The target is a putative quinol monooxygenase from Klebsiella.

Target sequence: MNINIVVFIYPEESFFDEMIFLFKKLKHQTDKEDGCLQFDVYLHEEKFILIEKWENQQSIDTHMSKDYTQNFIGDTKPHIIKTEVYRLKGL

Starting antibody Fv, with VH and VL each numbered sequentially: VH: EVQLVESGGGLVQPGGSLRLSCAASGFKKGVYYDHWVRQAPGKGLEWVAEFWSHKNEAYYADSVKGRFTISADTSKNTAYLQMNSLRAEDTAVYYCARQVFYIGDDTNDWETYYWGQGTLVTVSS VL: DIQMTQSPSSLSASVGDRVTITCRASQSIYYNLAWYQQKPGKAPKLLIYSADRLKSGVPSRFSGSRSGTDFTLTISSLQPEDFATYYCQQLRYYPFTFGQGTKVEIK

Computed backbone of the complex, before any changes:
Amino acid sequence: MNINIVVFIYPEESFFDEMIFLFKKLKHQTDKEDGCLQFDVYLHEEKFILIEKWENQQSIDTHMSKDYTQNFIGDTKPHIIKTEVYRLKGL
Amino acid sequence: EVQLVESGGGLVQPGGSLRLSCAASGFKKGVYYDHWVRQAPGKGLEWVAEFWSHKNEAYYADSVKGRFTISADTSKNTAYLQMNSLRAEDTAVYYCARQVFYIGDDTNDWETYYWGQGTLVTVSS
Amino acid sequence: DIQMTQSPSSLSASVGDRVTITCRASQSIYYNLAWYQQKPGKAPKLLIYSADRLKSGVPSRFSGSRSGTDFTLTISSLQPEDFATYYCQQLRYYPFTFGQGTKVEIK
């Protein structure tokens, strides 16, 4: 069963433009992963919204272990006000 | 089962050294920040250090900077806290804790913290 | 360093009471605050992360909230097993300081 995830990320206002750059880079790298079925990043007001779909949990685990994912989290963590992650159930 | 187990505590004289170990098991891959937190007898919690193994970066509380050093052996899934020039005020139970950022299949918890049981260090003549 | 002023330092309450514990940060830490419960002789246990998110498996009588630099842990109906010391910790800026703790005693 595919895994659907939505993520809300609220950065500091001063970091917003840098966050756009970092997300474009992360999307480019993540789209190439075998188990990544969808990785889309959107803007809405003061936040970024990630719409993700993965083949299975192992695909997510692999993604979380990638150097570029680790670097993204480390580089952005000091500049994030709040992160919300929701694993979605289909109807 | 996810587990952190500290070891290496004991009695040591002022000016002495000890090395604490934190053995980790059962963790899935994710983004980890490993912490040491101490608690003197009858006192509150005090943050001591953080280690991020991905970039081999360490940060220390001012009270221990220059005396304590974090290291890790990834082949053994074990972190170490080398404590030198120990003082009476270093007497405490030392906890290792792992902060994990992870998207799991059973919760909506982006962030969680795992703690070991603690190991007692007593610095006394 | 960010000071975390936790209050009260201790309290006594009856089973079923609503209990409120506060932490004030000396500057903005956004939502980067955790609440822990610690029972005698045990390691701390995470209750609330990101100021207001309940850790899975923690009873729903626990909740957290933020208003600016003021953070609140609430126990809606105190139970006998809630006898413990509670700590907040800010996780925004080094060093990651704790509040002084609040000891909750059951009458």

The structures here are computed, so every effect on binding is a prediction rather than a measurement.

## Candidate 1: VL 93

We change VL tyrosine 93, which has no stable target contact, to serine. What this does, basically, is leave predicted binding about where it was. Serine makes no lasting contact either, which probably explains the tie. The starting design remains the incumbent.

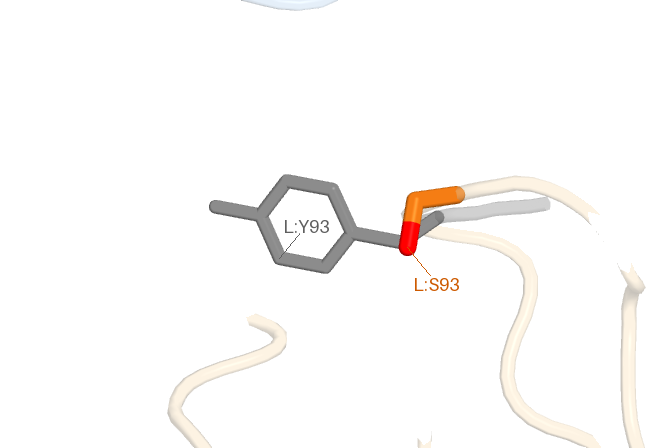
VL tyrosine 93 to serine, with the old side chain gray, the new one orange, and no target residue (blue in these close-ups) near enough to draw. Throughout, dashed lines are the polar contacts of just the one model drawn; the text follows the consensus of the predictions, so the two can differ.

## Candidate 2: VH 29

VH lysine 29, in CDR-H1, rests against target Ser65 and changes to phenylalanine. Predicted affinity improves, giving a new incumbent. Phe29 packs on target Asp61, although VH Gly30 loses its backbone hydrogen bond to target Gln70. A nonpolar side chain may sit better on this helix.

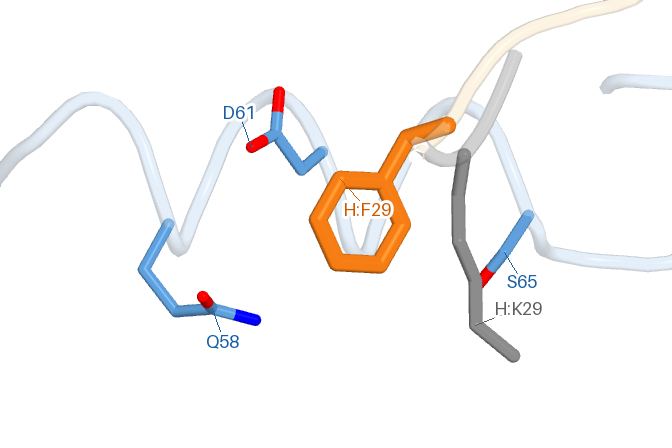
VH lysine 29 to phenylalanine, with target Gln58, Asp61 and Ser65.

## Candidate 3: VH 29

Next, VH phenylalanine 29, lying on target Asp61, changes to valine. Modeled binding improves, and valine is carried forward. Val29 meets target Met64 and Ser65, and the Gly30 hydrogen bond returns. The smaller hydrophobe probably lets the loop settle more comfortably.

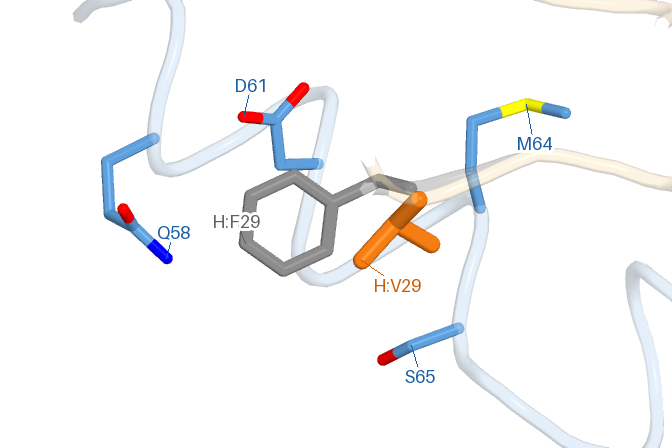
VH phenylalanine 29 to valine, with target Gln58, Asp61, Met64 and Ser65.

## Candidate 4: VL 53

VL arginine 53 changes to tyrosine. The arginine hydrogen-bonds to the target's Val85 backbone and to Tyr86, on which it also packs. The target is predicted to be bound far worse than by the incumbent, which stays. Tyr53 bonds to target Glu84 and Tyr86 but misses the backbone, and VH Trp110 loses target Met64 and Ile73. Arginine's reach and charge likely suit this strand better.

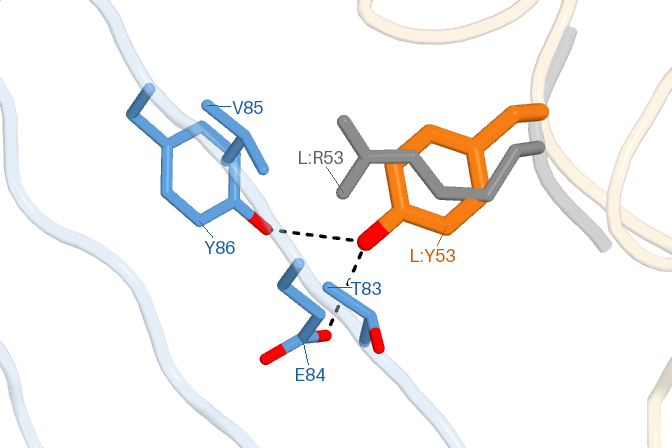
VL arginine 53 to tyrosine, with target Thr83, Glu84, Val85 and Tyr86.

## Candidate 5: VH 28

VH lysine 28, with no consistent target contact, changes to threonine. This variant performs better in prediction and becomes the incumbent. Thr28 also stays clear of the target, and VH Val29 leaves target Met64 and Ser65, so the contacts do not explain the gain.

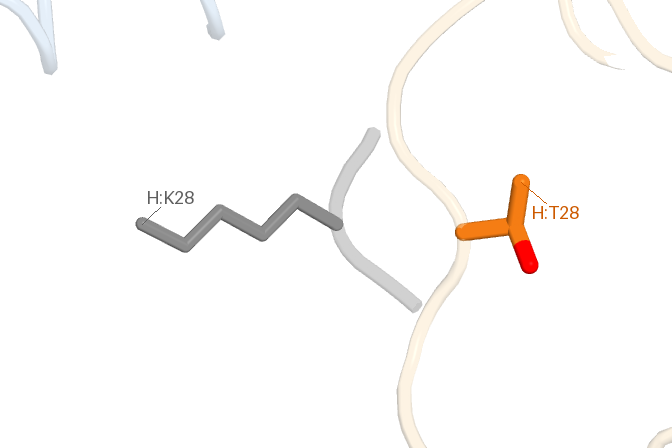
VH lysine 28 to threonine, with no target residue near enough to draw.

## Candidate 6: VH 52

VH tryptophan 52, in CDR-H2, covers target Gly74 and changes to phenylalanine. What this does is leave expected binding roughly level, so tryptophan stays. Phe52 covers the same glycine, suggesting that either flat ring can lie on this exposed helix backbone.

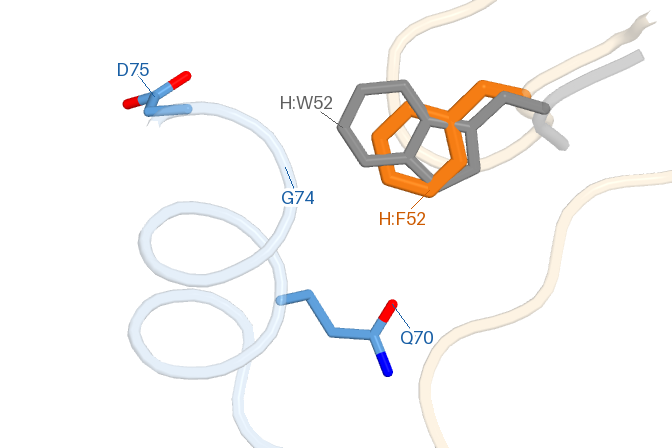
VH tryptophan 52 to phenylalanine, with target Gln70, Gly74 and Asp75.

## Candidate 7: VH 103

VH isoleucine 103, in CDR-H3, packs against target Ile5 and Val85 and changes to valine. Predicted affinity drops, and the incumbent stands. Val103 keeps those partners and makes a backbone hydrogen bond to target Gln57, but VH Asn108 loses target Tyr86. The shorter side chain probably fills this hydrophobic site less completely.

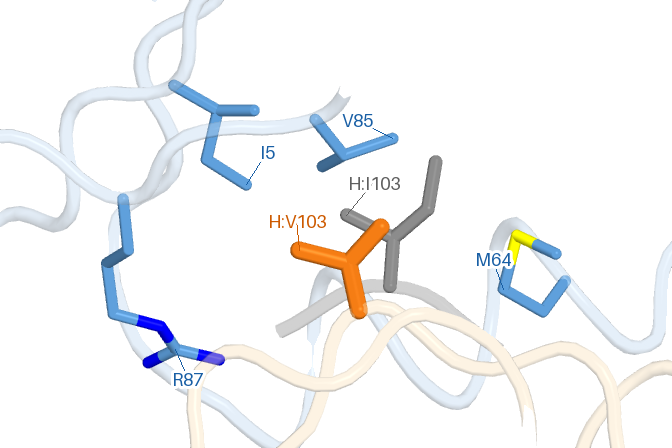
VH isoleucine 103 to valine, with target Ile5, Met64, Val85 and Arg87.

## Candidate 8: VL 30

VL tyrosine 30, in CDR-L1, hydrogen-bonds to target Glu12 and leans on target Ile81. It changes to arginine. Modeled binding is severely impaired, so we keep tyrosine. Arg30 forms a salt bridge with Glu12 and still touches Ile81. The contacts alone do not explain the loss, though a ring may cover isoleucine better.

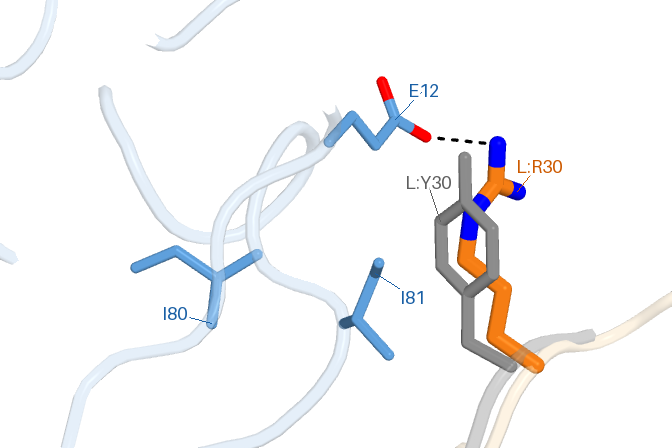
VL tyrosine 30 to arginine, with target Glu12, Ile80 and Ile81.

## Candidate 9: VH 103 and VL 30

We change VH isoleucine 103 (on target Ile5 and Val85) to leucine and VL tyrosine 30 (on target Glu12 and Ile81) to asparagine. The target is expected to be bound far worse than by the incumbent, and neither change is kept. Leu103 trades Ile5 for target Met64, while Asn30 retains only Ile81. Altered branching, the missing ring or both could be responsible.

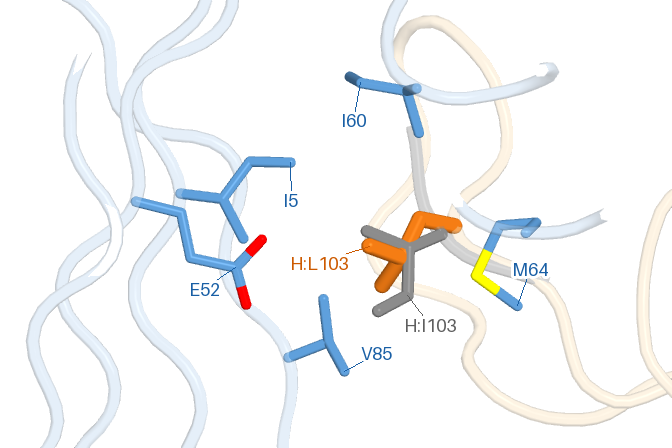
VH isoleucine 103 to leucine, with target Ile5, Glu52, Ile60, Met64 and Val85.

## Candidate 10: VH 29 and VH 101

VH valine 29, now on target Asp61, changes to phenylalanine, and VH phenylalanine 101, on target Lys77, to tryptophan. This variant performs far worse in prediction and is dropped. Phe29 keeps Asp61, while Trp101 shifts to target Ile73. VH Tyr33, His54 and Lys55 lose links to target Lys77, Asn71 and Asp75, respectively. Added bulk may disturb the fit along this helix, but Trp101 is never tested alone.

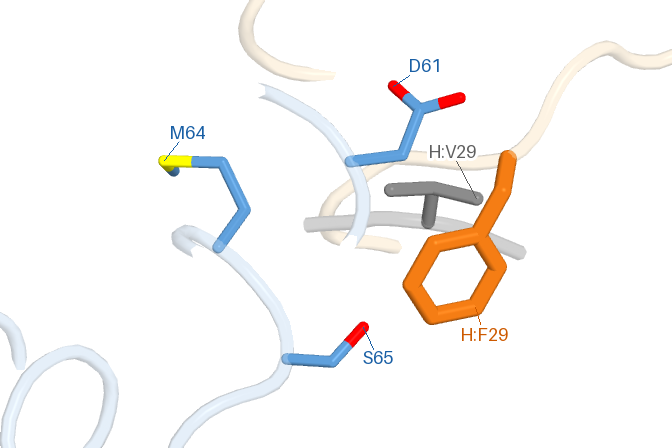
VH valine 29 to phenylalanine, with target Asp61, Met64 and Ser65.

## Candidate 11: VH 105

VH aspartate 105, which only grazes target Gln57 and Arg87, changes to proline. What this does is boost predicted binding, giving a new incumbent. Pro105 packs on Gln57. Proline restricts the backbone, so it may also hold CDR-H3 in its bound shape.

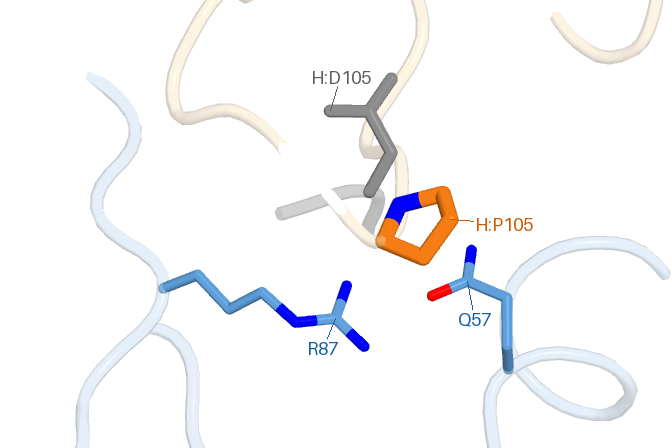
VH aspartate 105 to proline, with target Gln57 and Arg87.

## Candidate 12: VH 112

VH threonine 112, in CDR-H3, has no stable target contact and changes to serine. Computed affinity falls, so threonine stays. Ser112 makes no lasting contact either, and the interface offers no explanation. Threonine's branch might help support the loop.

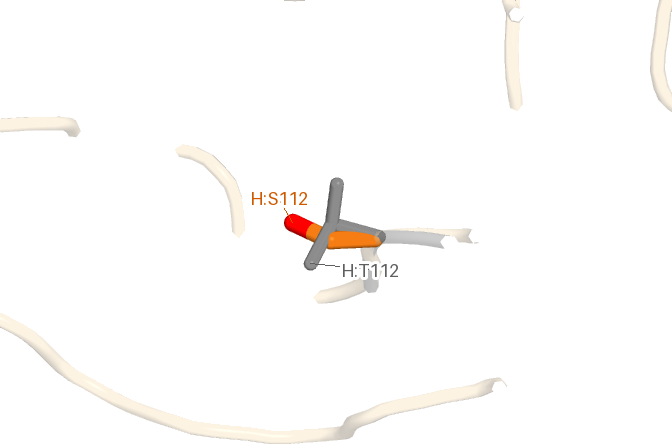
VH threonine 112 to serine, with no target residue near enough to draw.

## Candidate 13: VH 33 and VH 57

VH tyrosine 33, against target Lys77, changes to phenylalanine, and VH glutamate 57, without a regular target contact, to threonine. Predicted binding improves, and both are carried forward. Phe33 keeps Lys77, and Thr57 stays off the target. VH Glu50 gains a salt bridge with Lys77, and VL Asn32 bonds to the target's Ile80 backbone, though VL Tyr30 loses its bond to Glu12 and VH Ile103 leaves Ile5. Removing the hydroxyl may help Glu50 reach the lysine, but neither change is isolated.

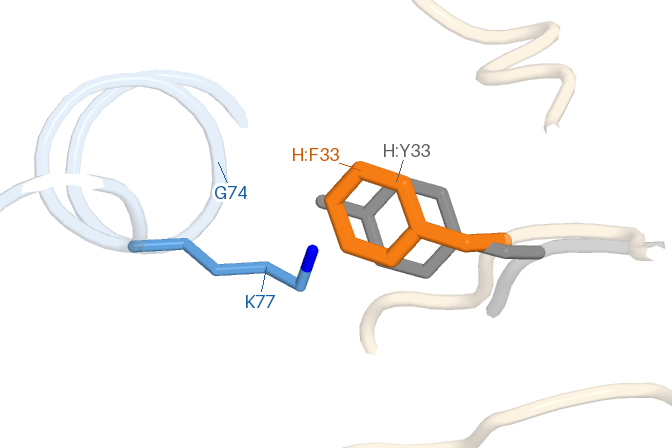
VH tyrosine 33 to phenylalanine, with target Gly74 and Lys77.

## Candidate 14: VL 31

VL tyrosine 31, resting on target Lys82, changes to serine. The target is predicted to be bound about as well as by the incumbent, which remains. Ser31 just brushes target Ile81, and VL Ser50 also loses Lys82. That packing apparently contributes little.

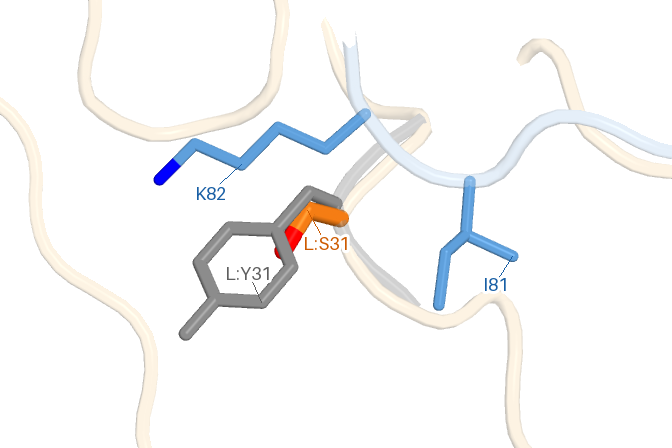
VL tyrosine 31 to serine, with target Ile81 and Lys82.

## Candidate 15: VH 30

VH glycine 30, whose backbone hydrogen-bonds to target Gln70, changes to valine. This variant performs far worse in prediction, so glycine stays. The bond survives, but VH Val29 loses target Asp61. The loop may need a backbone conformation that a branched residue adopts poorly.

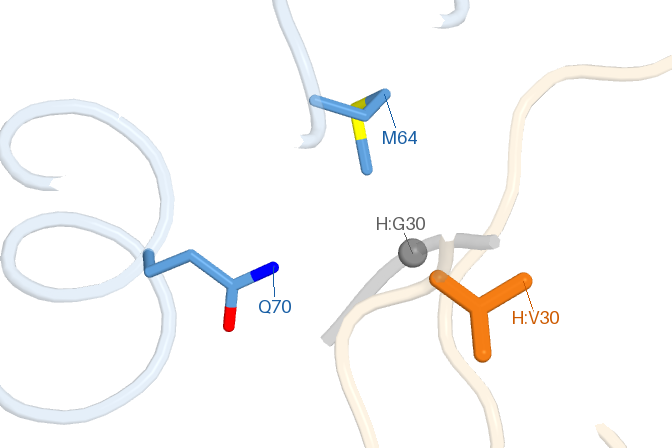
VH glycine 30 to valine, with target Met64 and Gln70.

## Candidate 16: VH 30 and VH 102

VH glycine 30, bonded to target Gln70, changes to lysine, and VH tyrosine 102, which hydrogen-bonds to target Gln57 and Asp61, to methionine. What the pair does is reduce predicted binding, so neither is kept. Lys30 retains Gln70 and adds a salt bridge with target Asp67, while Met102 merely skims target Met64. Losing the tyrosine's bonds, glycine's flexibility or both may outweigh the salt bridge.

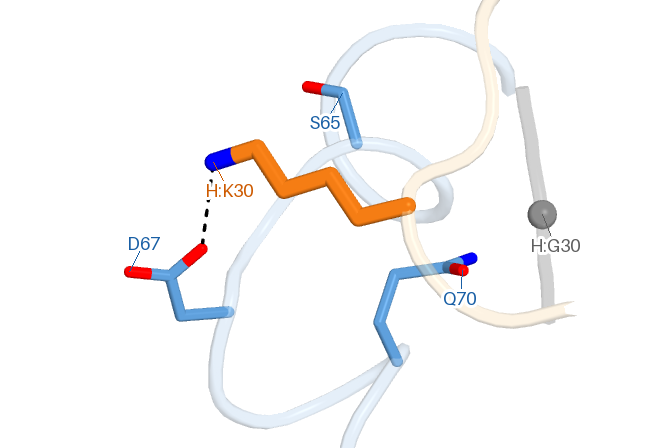
VH glycine 30 to lysine, with the old binder overlaid on the new pose and target Ser65, Asp67 and Gln70 drawn.

## The resulting design

Candidate 13 is the best overall, with a confidently modeled interface and predicted binding far better than the start. It carries Thr28, Val29, Phe33, Thr57 and Pro105 in VH, with VL unchanged.

Final sequence: VH: EVQLVESGGGLVQPGGSLRLSCAASGFTVGVYFDHWVRQAPGKGLEWVAEFWSHKNTAYYADSVKGRFTISADTSKNTAYLQMNSLRAEDTAVYYCARQVFYIGPDTNDWETYYWGQGTLVTVSS VL: DIQMTQSPSSLSASVGDRVTITCRASQSIYYNLAWYQQKPGKAPKLLIYSADRLKSGVPSRFSGSRSGTDFTLTISSLQPEDFATYYCQQLRYYPFTFGQGTKVEIK

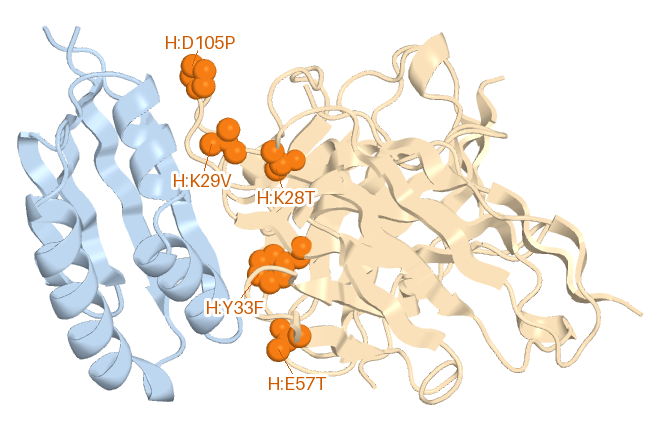
The final complex, with the target pale blue, the binder pale orange and the changed side chains as orange spheres.

## What the target wants

The predictions favor a hydrophobic CDR-H3 spanning the target's helices and strands: VH Ile103 on Ile60 and Val85, and VH Trp110 (never varied) on Met64, Ile73, Thr83 and Val85. Beside them, VH Tyr102 supplies hydrogen bonds and VH Pro105 packs on target Gln57.

Along the helices, they favor a small hydrophobe at VH 29, glycine at VH 30 and an aromatic at VH 52. VH Phe33 and Phe101 flank target Lys77, while VH Glu50 and Lys55 pair with target Lys77 and Asp75. On the strand side, they favor VL Arg53 against target Val85 and Tyr86, and VL Tyr30 on target Ile81. Threonine is preferred at VH 28 and 112, despite making no stable contact.

The models argue against shortening VH Ile103, branching at VH 30, a ring at VL 53, and giving up VL Tyr30 for a salt bridge.